The target is a MerR family transcriptional regulator from Bacillaceae.

Target sequence: MVLERGIIMLTVKEAAKRVSIPTSTIRYYDKEGLLPFIERDENGYRVFKEEDLFWLELVTCMRKTKMSIGVLRHVAHLYMEGDKTLDERIKIFQDHQKKLLKQKQDVEDALEKLEIKMNILRSTS

Starting minibinder sequence: SDEETIKVIEKLAAYLAAFLAASSKEEKIKIYEEGHAVYMAWGEDDDDDDDDDYELLRLANNLFVNLFDAYEEVVSQ

Modelled complex:
Amino acid sequence: MVLERGIIMLTVKEAAKRVSIPTSTIRYYDKEGLLPFIERDENGYRVFKEEDLFWLELVTCMRKTKMSIGVLRHVAHLYMEGDKTLDERIKIFQDHQKKLLKQKQDVEDALEKLEIKMNILRSTS
Amino acid sequence: SDEETIKVIEKLAAYLAAFLAASSKEEKIKIYEEGHAVYMAWGEDDDDDDDDDYELLRLANNLFVNLFDAYEEVVSQ
């Protein structure tokens, strides 16, 4: 934890621990252009503000649910433009949410059909 | 470092192959847990600099995602 100008700043190792991902994954996200707002200290090392951790957590979750790197890069770029892009950023996440809800419904439907089939198989033994 | 990332790639590829070849759910879960531990330690001892090879980072990350996907399919059964 690095204190600078009265703001708590975290190292990549501390940020990785807080978000529960490898330090090399954070560096990968940065090379993909997903972290355009992070700062560097005087030695060139990445430093993270508390608010950057919220974004890291969001990126990690979206990657686990198959949101593309390109879409996330676009959202990161829009975020750097400030509040004028808020509605567009929300729309992108709403579209992904709709995709996830459909996938959840398909899984629930398949589980229901499997349960019925297994009950039939067991009742005929 | 690139050397560590190459080792992580080799280990994750081996864990993925072993996961797919394993015959029991219990064995598959154990293999995943070992691969997850390798992934989580990746880069922990490195200095934070910009000398990482992008394509190596990408491959290592994608191998873990593939292992995770295979694991999720097993535990959802």
């Amino acid at each position: 934890m690095v204190l600078e100008r009265g703001i708590i700043m975290l190292t990549v190792k501390e940020a990785a621990k807080r978000v529960s991902i490898p330090t090399s994954t954070i560096r990968y996200y940065d090379k993909e252009g997903l972290l355009p707002f992070i700062e560097r200290d005087e030695n060139g090392y990445r430093v993270f503000k508390e608010e950057d951790l919220f974004w890291l957590e969001l990126v990690t979750c979206m990657r686990k649910t198959k949101m593309s790197i390109g879409v996330l890069r676009h959202v990161a770029h829009l975020y750097m433009e400030g509040d004028k892009t808020l509605d567009e950023r929300i729309k992108i996440f709403q579209d992904h949410q709709k995709k996830l809800l459909k996938q959840k419904q398909d899984v629930e439907d398949a589980l229901e059909k499997l349960e019925i089939k297994m009950n039939i198989l067991r009742s005929t033994s | 470092s690139d050397e560590e990332t190459i080792k992580v790639i080799e280990k994750l590829a081996a864990y993925l192959a072993a996961f797919l070849a394993a015959s029991s759910k219990e064995e598959k879960i154990k293999i995943y847990e070992e691969g997850h531990a390798v992934y989580m330690a990746w880069g922990e001892d490195d200095d934070d600099d910009d000398d990482d090879d992008y394509e190596l980072l990408r491959l290592a990350n994608n191998l873990f995602v593939n292992l995770f996907d295979a694991y999720e399919e097993v535990v959802s059964q």

All structures and changes in binding described here are computed predictions, not measurements.

## Design 1: E44D/N61F/D69Y

In the starting binder, the backbone of loop residue Glu44 hydrogen-bonds to target Thr23. On helix 3, Asn61 rests against target Tyr28 and Asp69 forms a salt bridge with target Lys66. With all three replaced, predicted binding is essentially unchanged, and the starting design remains the incumbent.

Phe61 reaches target Thr25, Tyr28 and Tyr29, while Tyr69 lies against Lys66 and hydrogen-bonds to the Arg63 backbone. Asp44, however, only grazes the target, and binder Asp46 and Asp52 lose their salt bridges to target Arg27. Gains along the helix may be offset by losses in the loop.

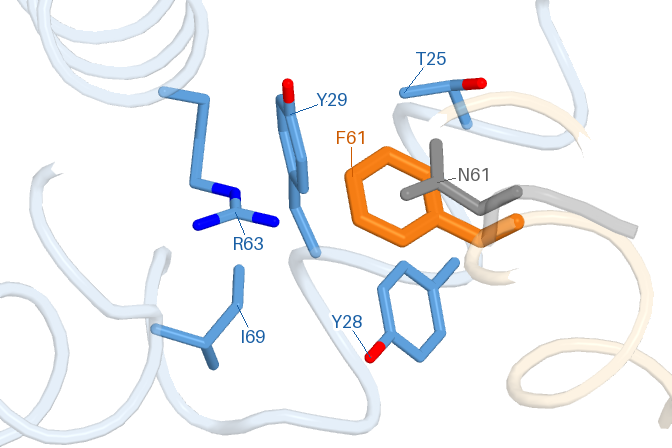
N61F, with the old side chain in gray, the new one in orange, and target residues including Thr25, Tyr28 and Tyr29 in blue. Dashes in these pictures mark polar contacts in a single prediction; a bond that most other predictions lack is treated as absent in the text.

## Design 2: M40A/E44Q/D48E

Binder Met40, on helix 2, covers target Ser20, Ile21 and Pro22. In the loop, Glu44 bonds to target Thr23, while Asp48 nestles against target Val12, Tyr45 and Arg46 and pairs with the charges of Arg27 and Arg46. The design scores far below the incumbent.

No reliable complex emerges. Alanine removes most of a nonpolar side chain and glutamate moves a well-placed charge outward, so either could contribute.

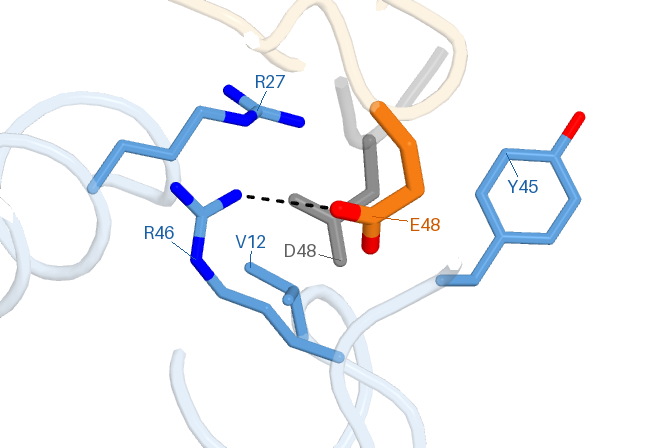
D48E beside target Val12, Arg27, Tyr45 and Arg46.

## Design 3: L63I

Leu63, on the binder's helix 3, makes no lasting contact with the target. Its replacement is predicted to be tolerated, with no clear gain, and the incumbent stays. Ile63 also lies outside the interface, which probably explains the indifference, although the backbone of binder Asp52 loses a hydrogen bond to target Lys31.

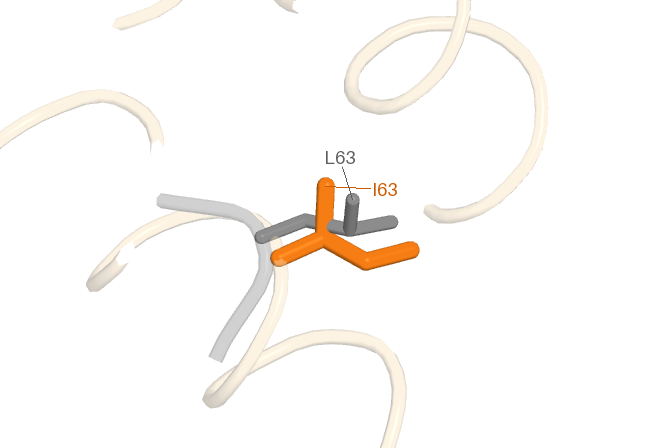
L63I, with no target residue near enough to be drawn.

## Design 4: D47W/D48Y/D52E

These replacements fall in the binder's acidic loop. Asp47 brushes target Arg27 and Tyr45, Asp48 forms salt bridges with Arg27 and Arg46, and Asp52 pairs with Arg27. Predicted binding is much weaker.

The binder's placement becomes uncertain. Trading carboxylates for bulky aromatic rings plausibly suits this arginine-rich surface poorly.

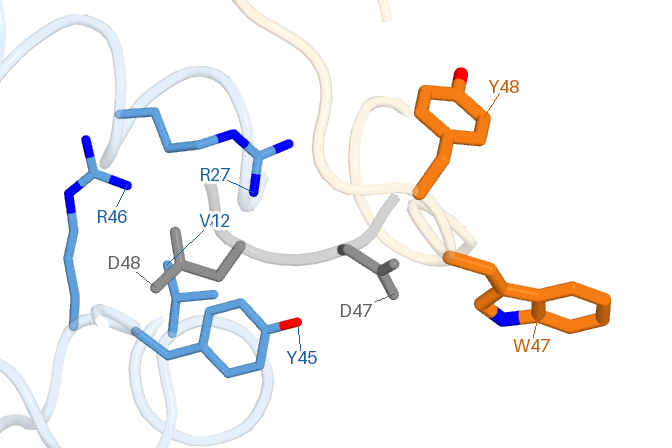
D48Y and D47W, overlaid on the earlier design's pose, near target Val12, Arg27, Tyr45 and Arg46.

## Design 5: D47E/D48E/D50F

The lightly engaged Asp47 and the closely held Asp48 each lengthen by a methylene, while phenylalanine replaces binder Asp50, the salt-bridge partner of target Arg40 and Arg46. This design is predicted to bind worse than the incumbent.

Its contacts cannot be assigned with confidence. The missing charge at 50 and the altered reach at 48 are both possible causes.

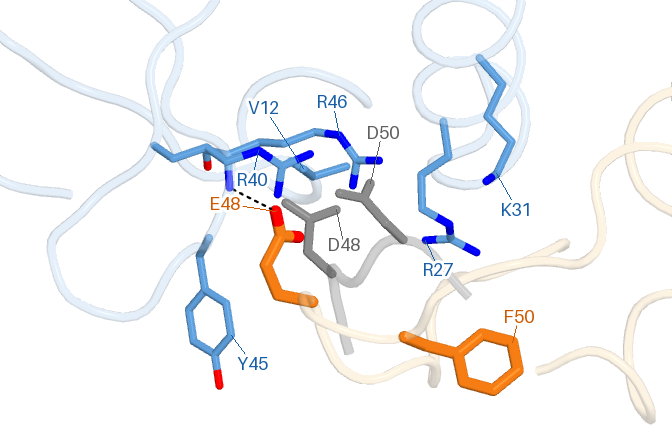
D48E and D50F among target residues including Arg27, Arg40, Tyr45 and Arg46.

## Design 6: R58I

Binder Arg58, on helix 3, lies against target Tyr28. Isoleucine here is predicted to be damaging.

No dependable bound structure is available, but the effect belongs to this replacement alone. A long, flexible arginine can stretch across an aromatic ring, which a shorter, β-branched isoleucine may be unable to do.

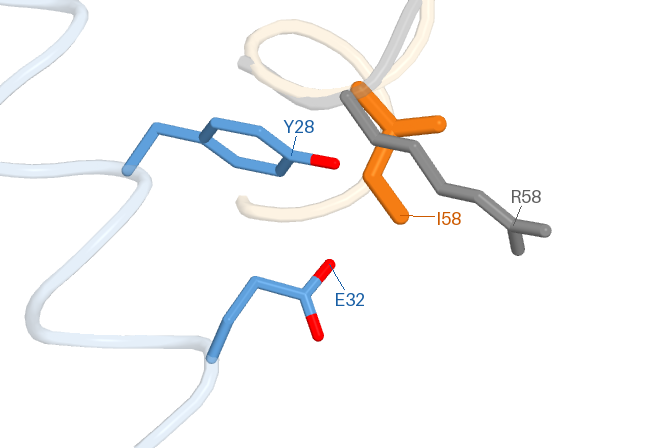
R58I beside target Tyr28 and Glu32.

## Design 7: D47F/D50N/L57K

In the binder's loop, Asp47 skims the target and Asp50 pairs with target Arg40 and Arg46. On helix 3, Leu57 sits against target Tyr28 and Lys31. The combination scores far below the incumbent.

The mode of binding is unresolved. Removing acidic groups and adding a lysine near target Lys31 probably spoils the charge match with a basic surface.

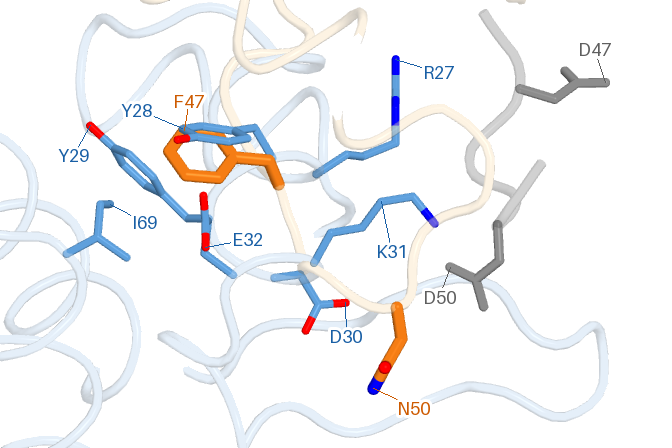
D50N and D47F, overlaid on the earlier design's pose, with target residues including Arg27, Asp30 and Lys31.

## Design 8: M40Q/D47W/N61Q

Binder Met40 covers target Ser20 through Pro22, Asp47 makes only glancing contact, and Asn61 touches target Tyr28. Replacing them is predicted to be severely damaging.

The binder finds no well-defined position. Glutamine is close to methionine in size but much more polar, so it may suit the Ile21 and Pro22 patch poorly, although the other replacements could matter as much.

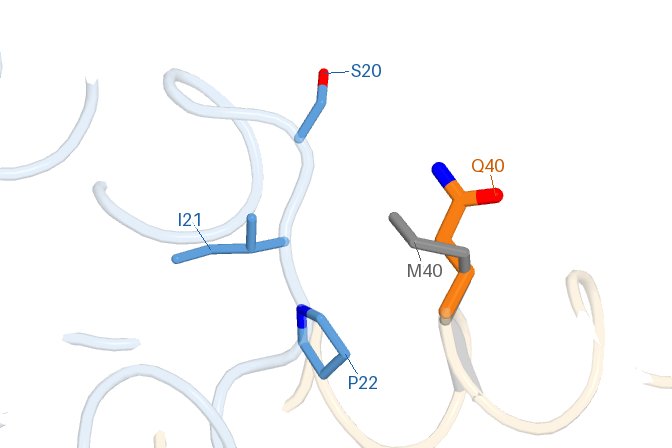
M40Q, overlaid on the earlier design's pose, beside target Ser20, Ile21 and Pro22.

## Design 9: K11L/K30E/V65F

Binder Lys11, Lys30 and Val65 lie on helices 1, 2 and 3 respectively, and none touches the target consistently. Predicted binding is stronger, and this design becomes the incumbent.

Phe65 now reaches target Arg63, and binder Phe68 settles against target Lys64, while the backbone bond from binder Asp52 to target Lys31 is lost. Aromatic rings can pack along the hydrocarbon stems of basic side chains, so the extended interface is a plausible source of the gain. Leu11 and Glu30 make no regular contact but could act indirectly.

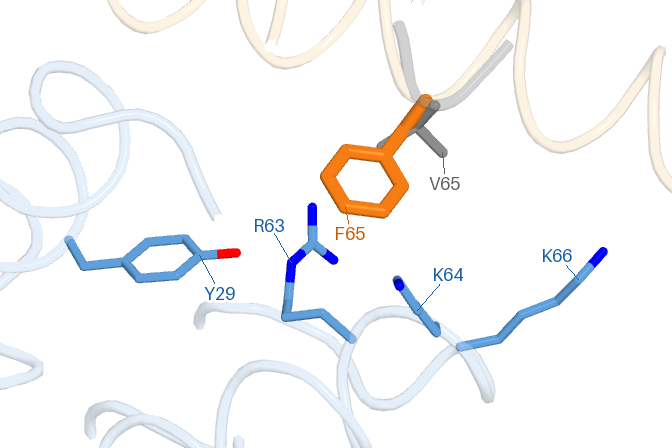
V65F with target Tyr29, Arg63, Lys64 and Lys66.

## Design 10: L57F

Phenylalanine replaces binder Leu57, which meets target Tyr28 and Lys31. The design is predicted to bind far worse than the new incumbent.

No trustworthy arrangement of the chains results. Both residues are hydrophobic, so shape is the likely difficulty: a broad, rigid ring may not fit against this target helix.

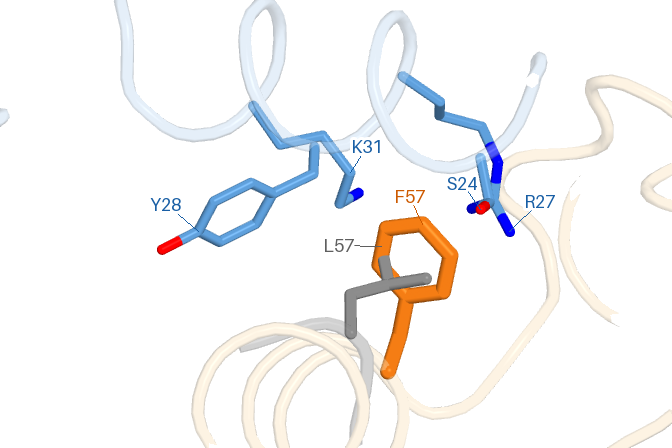
L57F facing target Ser24, Arg27, Tyr28 and Lys31.

## Design 11: E44F/D48N/D49S

In the incumbent's loop, Glu44 contacts target Lys13 and Thr23, and Asp49 grazes target Arg27 and Arg46. Asp48 fits against target Val12 and Tyr45 and holds Arg46 by both side chain and backbone. Predicted binding is far weaker after the replacements.

The new contacts are uncertain. Each replacement removes a negative charge, which again suggests that the loop's acidity matters, though no single position is isolated.

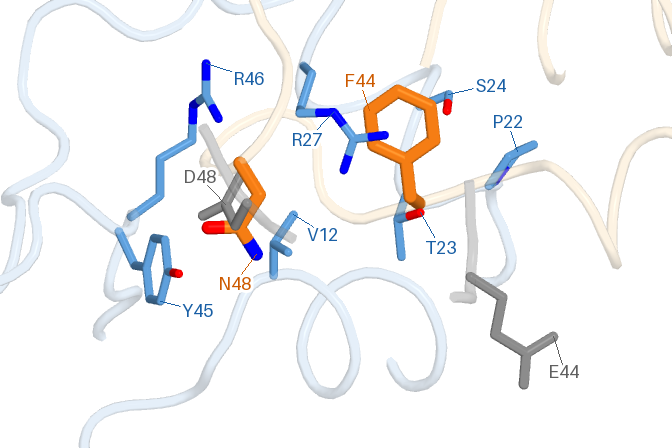
D48N and E44F, overlaid on the earlier design's pose, with target residues including Val12, Thr23, Tyr45 and Arg46.

## Design 12: Y54L

Binder Tyr54, early in helix 3, contacts target Tyr28, Lys31 and Glu32 and hydrogen-bonds to the glutamate. Leucine is predicted to be advantageous and is carried forward in a new incumbent.

Leu54 keeps the same neighbors without the hydrogen bond. Binder Arg58 now forms a salt bridge with target Glu32, and Asp52 regains its backbone bond to target Lys31, while binder Trp42 and Glu44 lose theirs to target Thr23. The smaller side chain may free Glu32 for a charged partner while preserving the packing.

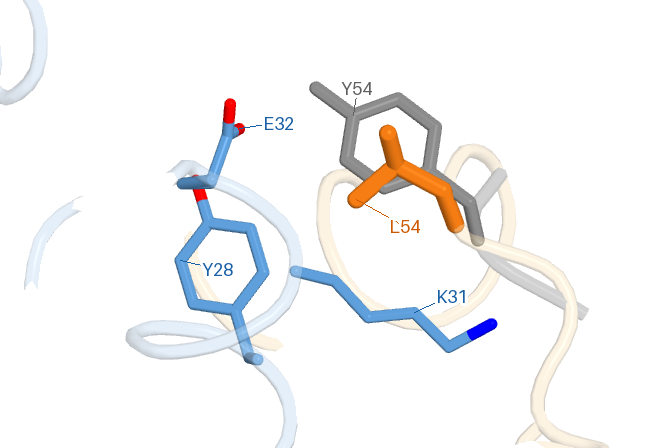
Y54L against target Tyr28, Lys31 and Glu32.

## Design 13: Y39L/N62M/F65M

On the binder's helix 2, Tyr39 rests on target Pro22 and hydrogen-bonds to Thr25. On helix 3, Asn62 brushes target Tyr28 and Arg63, and Phe65 lies against Arg63 and Lys64. The design scores far below the incumbent.

The binder shifts. Leu39 and Met62 make no lasting contact, Met65 keeps only target Lys64, and binder Trp42 loses its packing against target Pro22 and its backbone bonds to Ser24. New contacts from binder His36 and Ala41, to target Ser20 and Lys13 respectively, apparently do not compensate. Losing either aromatic ring could loosen the helices' hold.

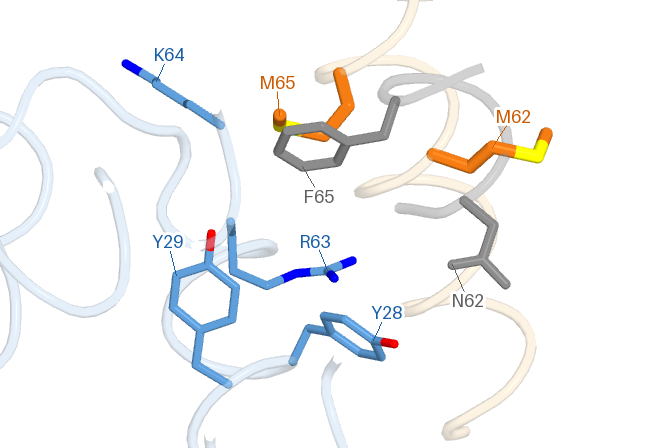
F65M and N62M near target Tyr28, Tyr29, Arg63 and Lys64.

## Design 14: L57M/N66S/E72M

Of these residues on the binder's helix 3, only Leu57 regularly touches the target, at Tyr28 and Lys31. The design is predicted to bind better, and all three replacements pass into the incumbent.

Met57 adds target Ser24 and Arg27 to leucine's contacts, although binder Trp42 gives up a hydrogen bond to Ser24. Ser66 and Met72 stay out of the interface. An unbranched, flexible methionine may follow the target helix more closely, but its contribution is not separated from theirs.

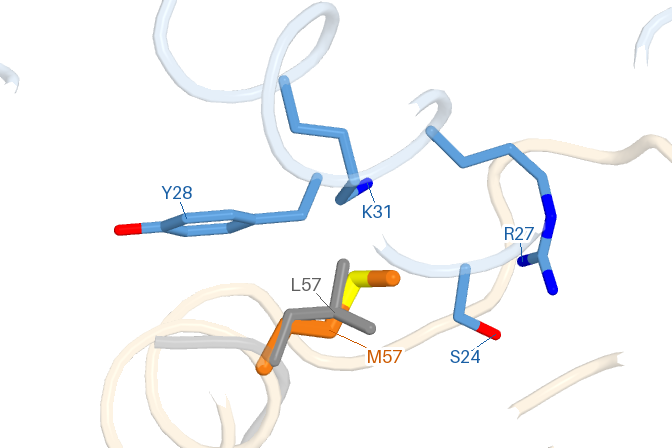
L57M facing target Ser24, Arg27, Tyr28 and Lys31.

## Design 15: M40E/M57W/E73Q

Binder Met40 covers target Ser20 through Pro22, and Met57 spans target Ser24, Arg27, Tyr28 and Lys31. Glu73, on helix 3, has no regular target partner. Predicted binding is much weaker.

The complex is too uncertain to interpret directly. A charge against a largely nonpolar patch could be costly, as could a large ring at 57, in keeping with L57F.

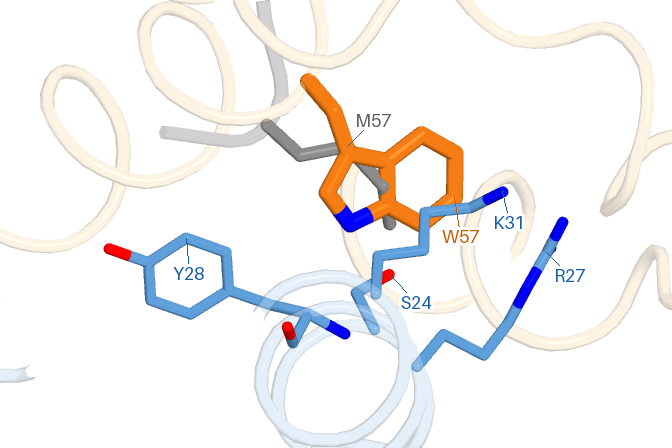
M57W with target Ser24, Arg27, Tyr28 and Lys31.

## Design 16: N61V

In the incumbent, Asn61 both touches target Tyr28 and hydrogen-bonds to target Arg63. The valine design scores below it.

Val61 keeps the Tyr28 contact but cannot form the side-chain hydrogen bond, and binder Gly43 loses a backbone bond to target Ser24. These losses probably outweigh new packing between binder Arg58 and target Glu32. Phenylalanine at 61 is tolerated in design 1, but there it comes with other replacements, in a binder that lacks the Asn61 bond to Arg63.

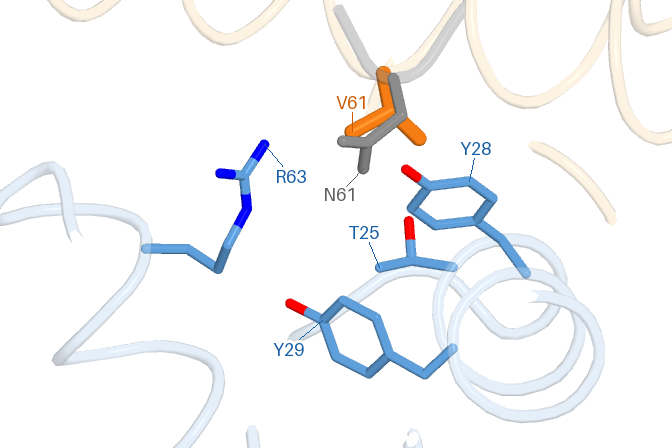
N61V among target Thr25, Tyr28, Tyr29 and Arg63.

## Design 17: M40K/M57H/R58E

Binder Met40 and Met57 pack around target Pro22 and Tyr28 respectively, while Arg58 touches Tyr28 and pairs with target Glu32. Together, the replacements are predicted to be severely damaging.

No convincing bound geometry remains. Both methionines give way to more polar residues, and reversing the charge at 58 could repel Glu32, even if it relieves a like-charge approach to target Arg73.

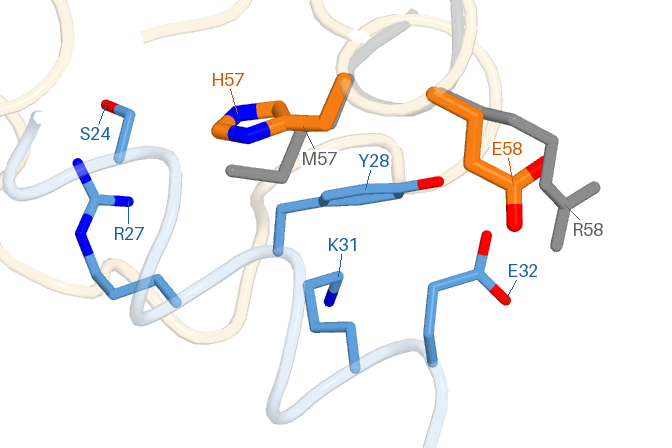
M57H and R58E, overlaid on the earlier design's pose, with target Ser24, Arg27, Tyr28, Lys31 and Glu32.

## What the predictions favor

Design 14 is the best overall. It carries K11L/K30E/Y54L/L57M/V65F/N66S/E72M and is predicted to bind far better than the starting binder, with a confidently modelled interface.

Final sequence: SDEETIKVIELLAAYLAAFLAASSKEEKIEIYEEGHAVYMAWGEDDDDDDDDDLELMRLANNLFFSLFDAYMEVVSQ

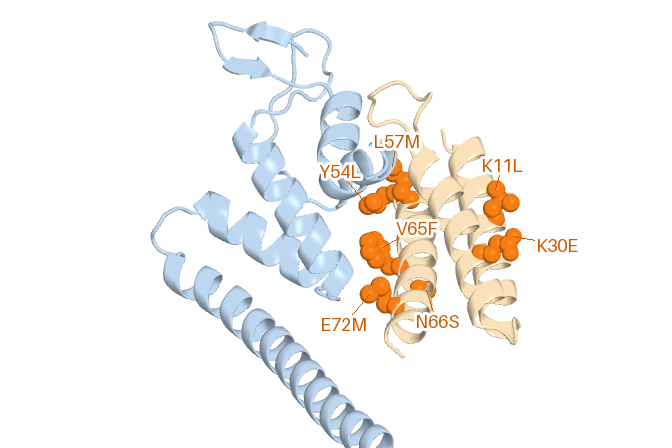
The final complex, with the target in pale blue, the binder in pale orange, and side chains that differ from the start as orange spheres.

The predictions favor a binder whose helix 3 fits closely around target Tyr28: leucine at 54, a flexible methionine at 57, arginine at 58 to pair with target Glu32, and asparagine at 61 to hydrogen-bond to target Arg63. Single replacements give the firmest guidance, preferring leucine to tyrosine at 54 and arguing against phenylalanine at 57, isoleucine at 58 and valine at 61.

On either side, the favored design supplies aromatic and nonpolar surface, with Tyr39, Met40 and Trp42 around target Pro22, and Phe65 and Phe68 along target Arg63 and Lys64. The backbone of binder Trp42 and Gly43 adds hydrogen bonds around target Thr23 and Ser24, while loop aspartates 46, 48, 50 and 52 complement target Arg27, Arg40 and Arg46.

Every design that replaces binder Met40, Asp48 or Asp50 is predicted to bind worse, though always alongside other replacements. The predictions therefore counsel against stripping charge from the loop, placing small or polar residues at 40, or introducing rings or a positive charge at 57.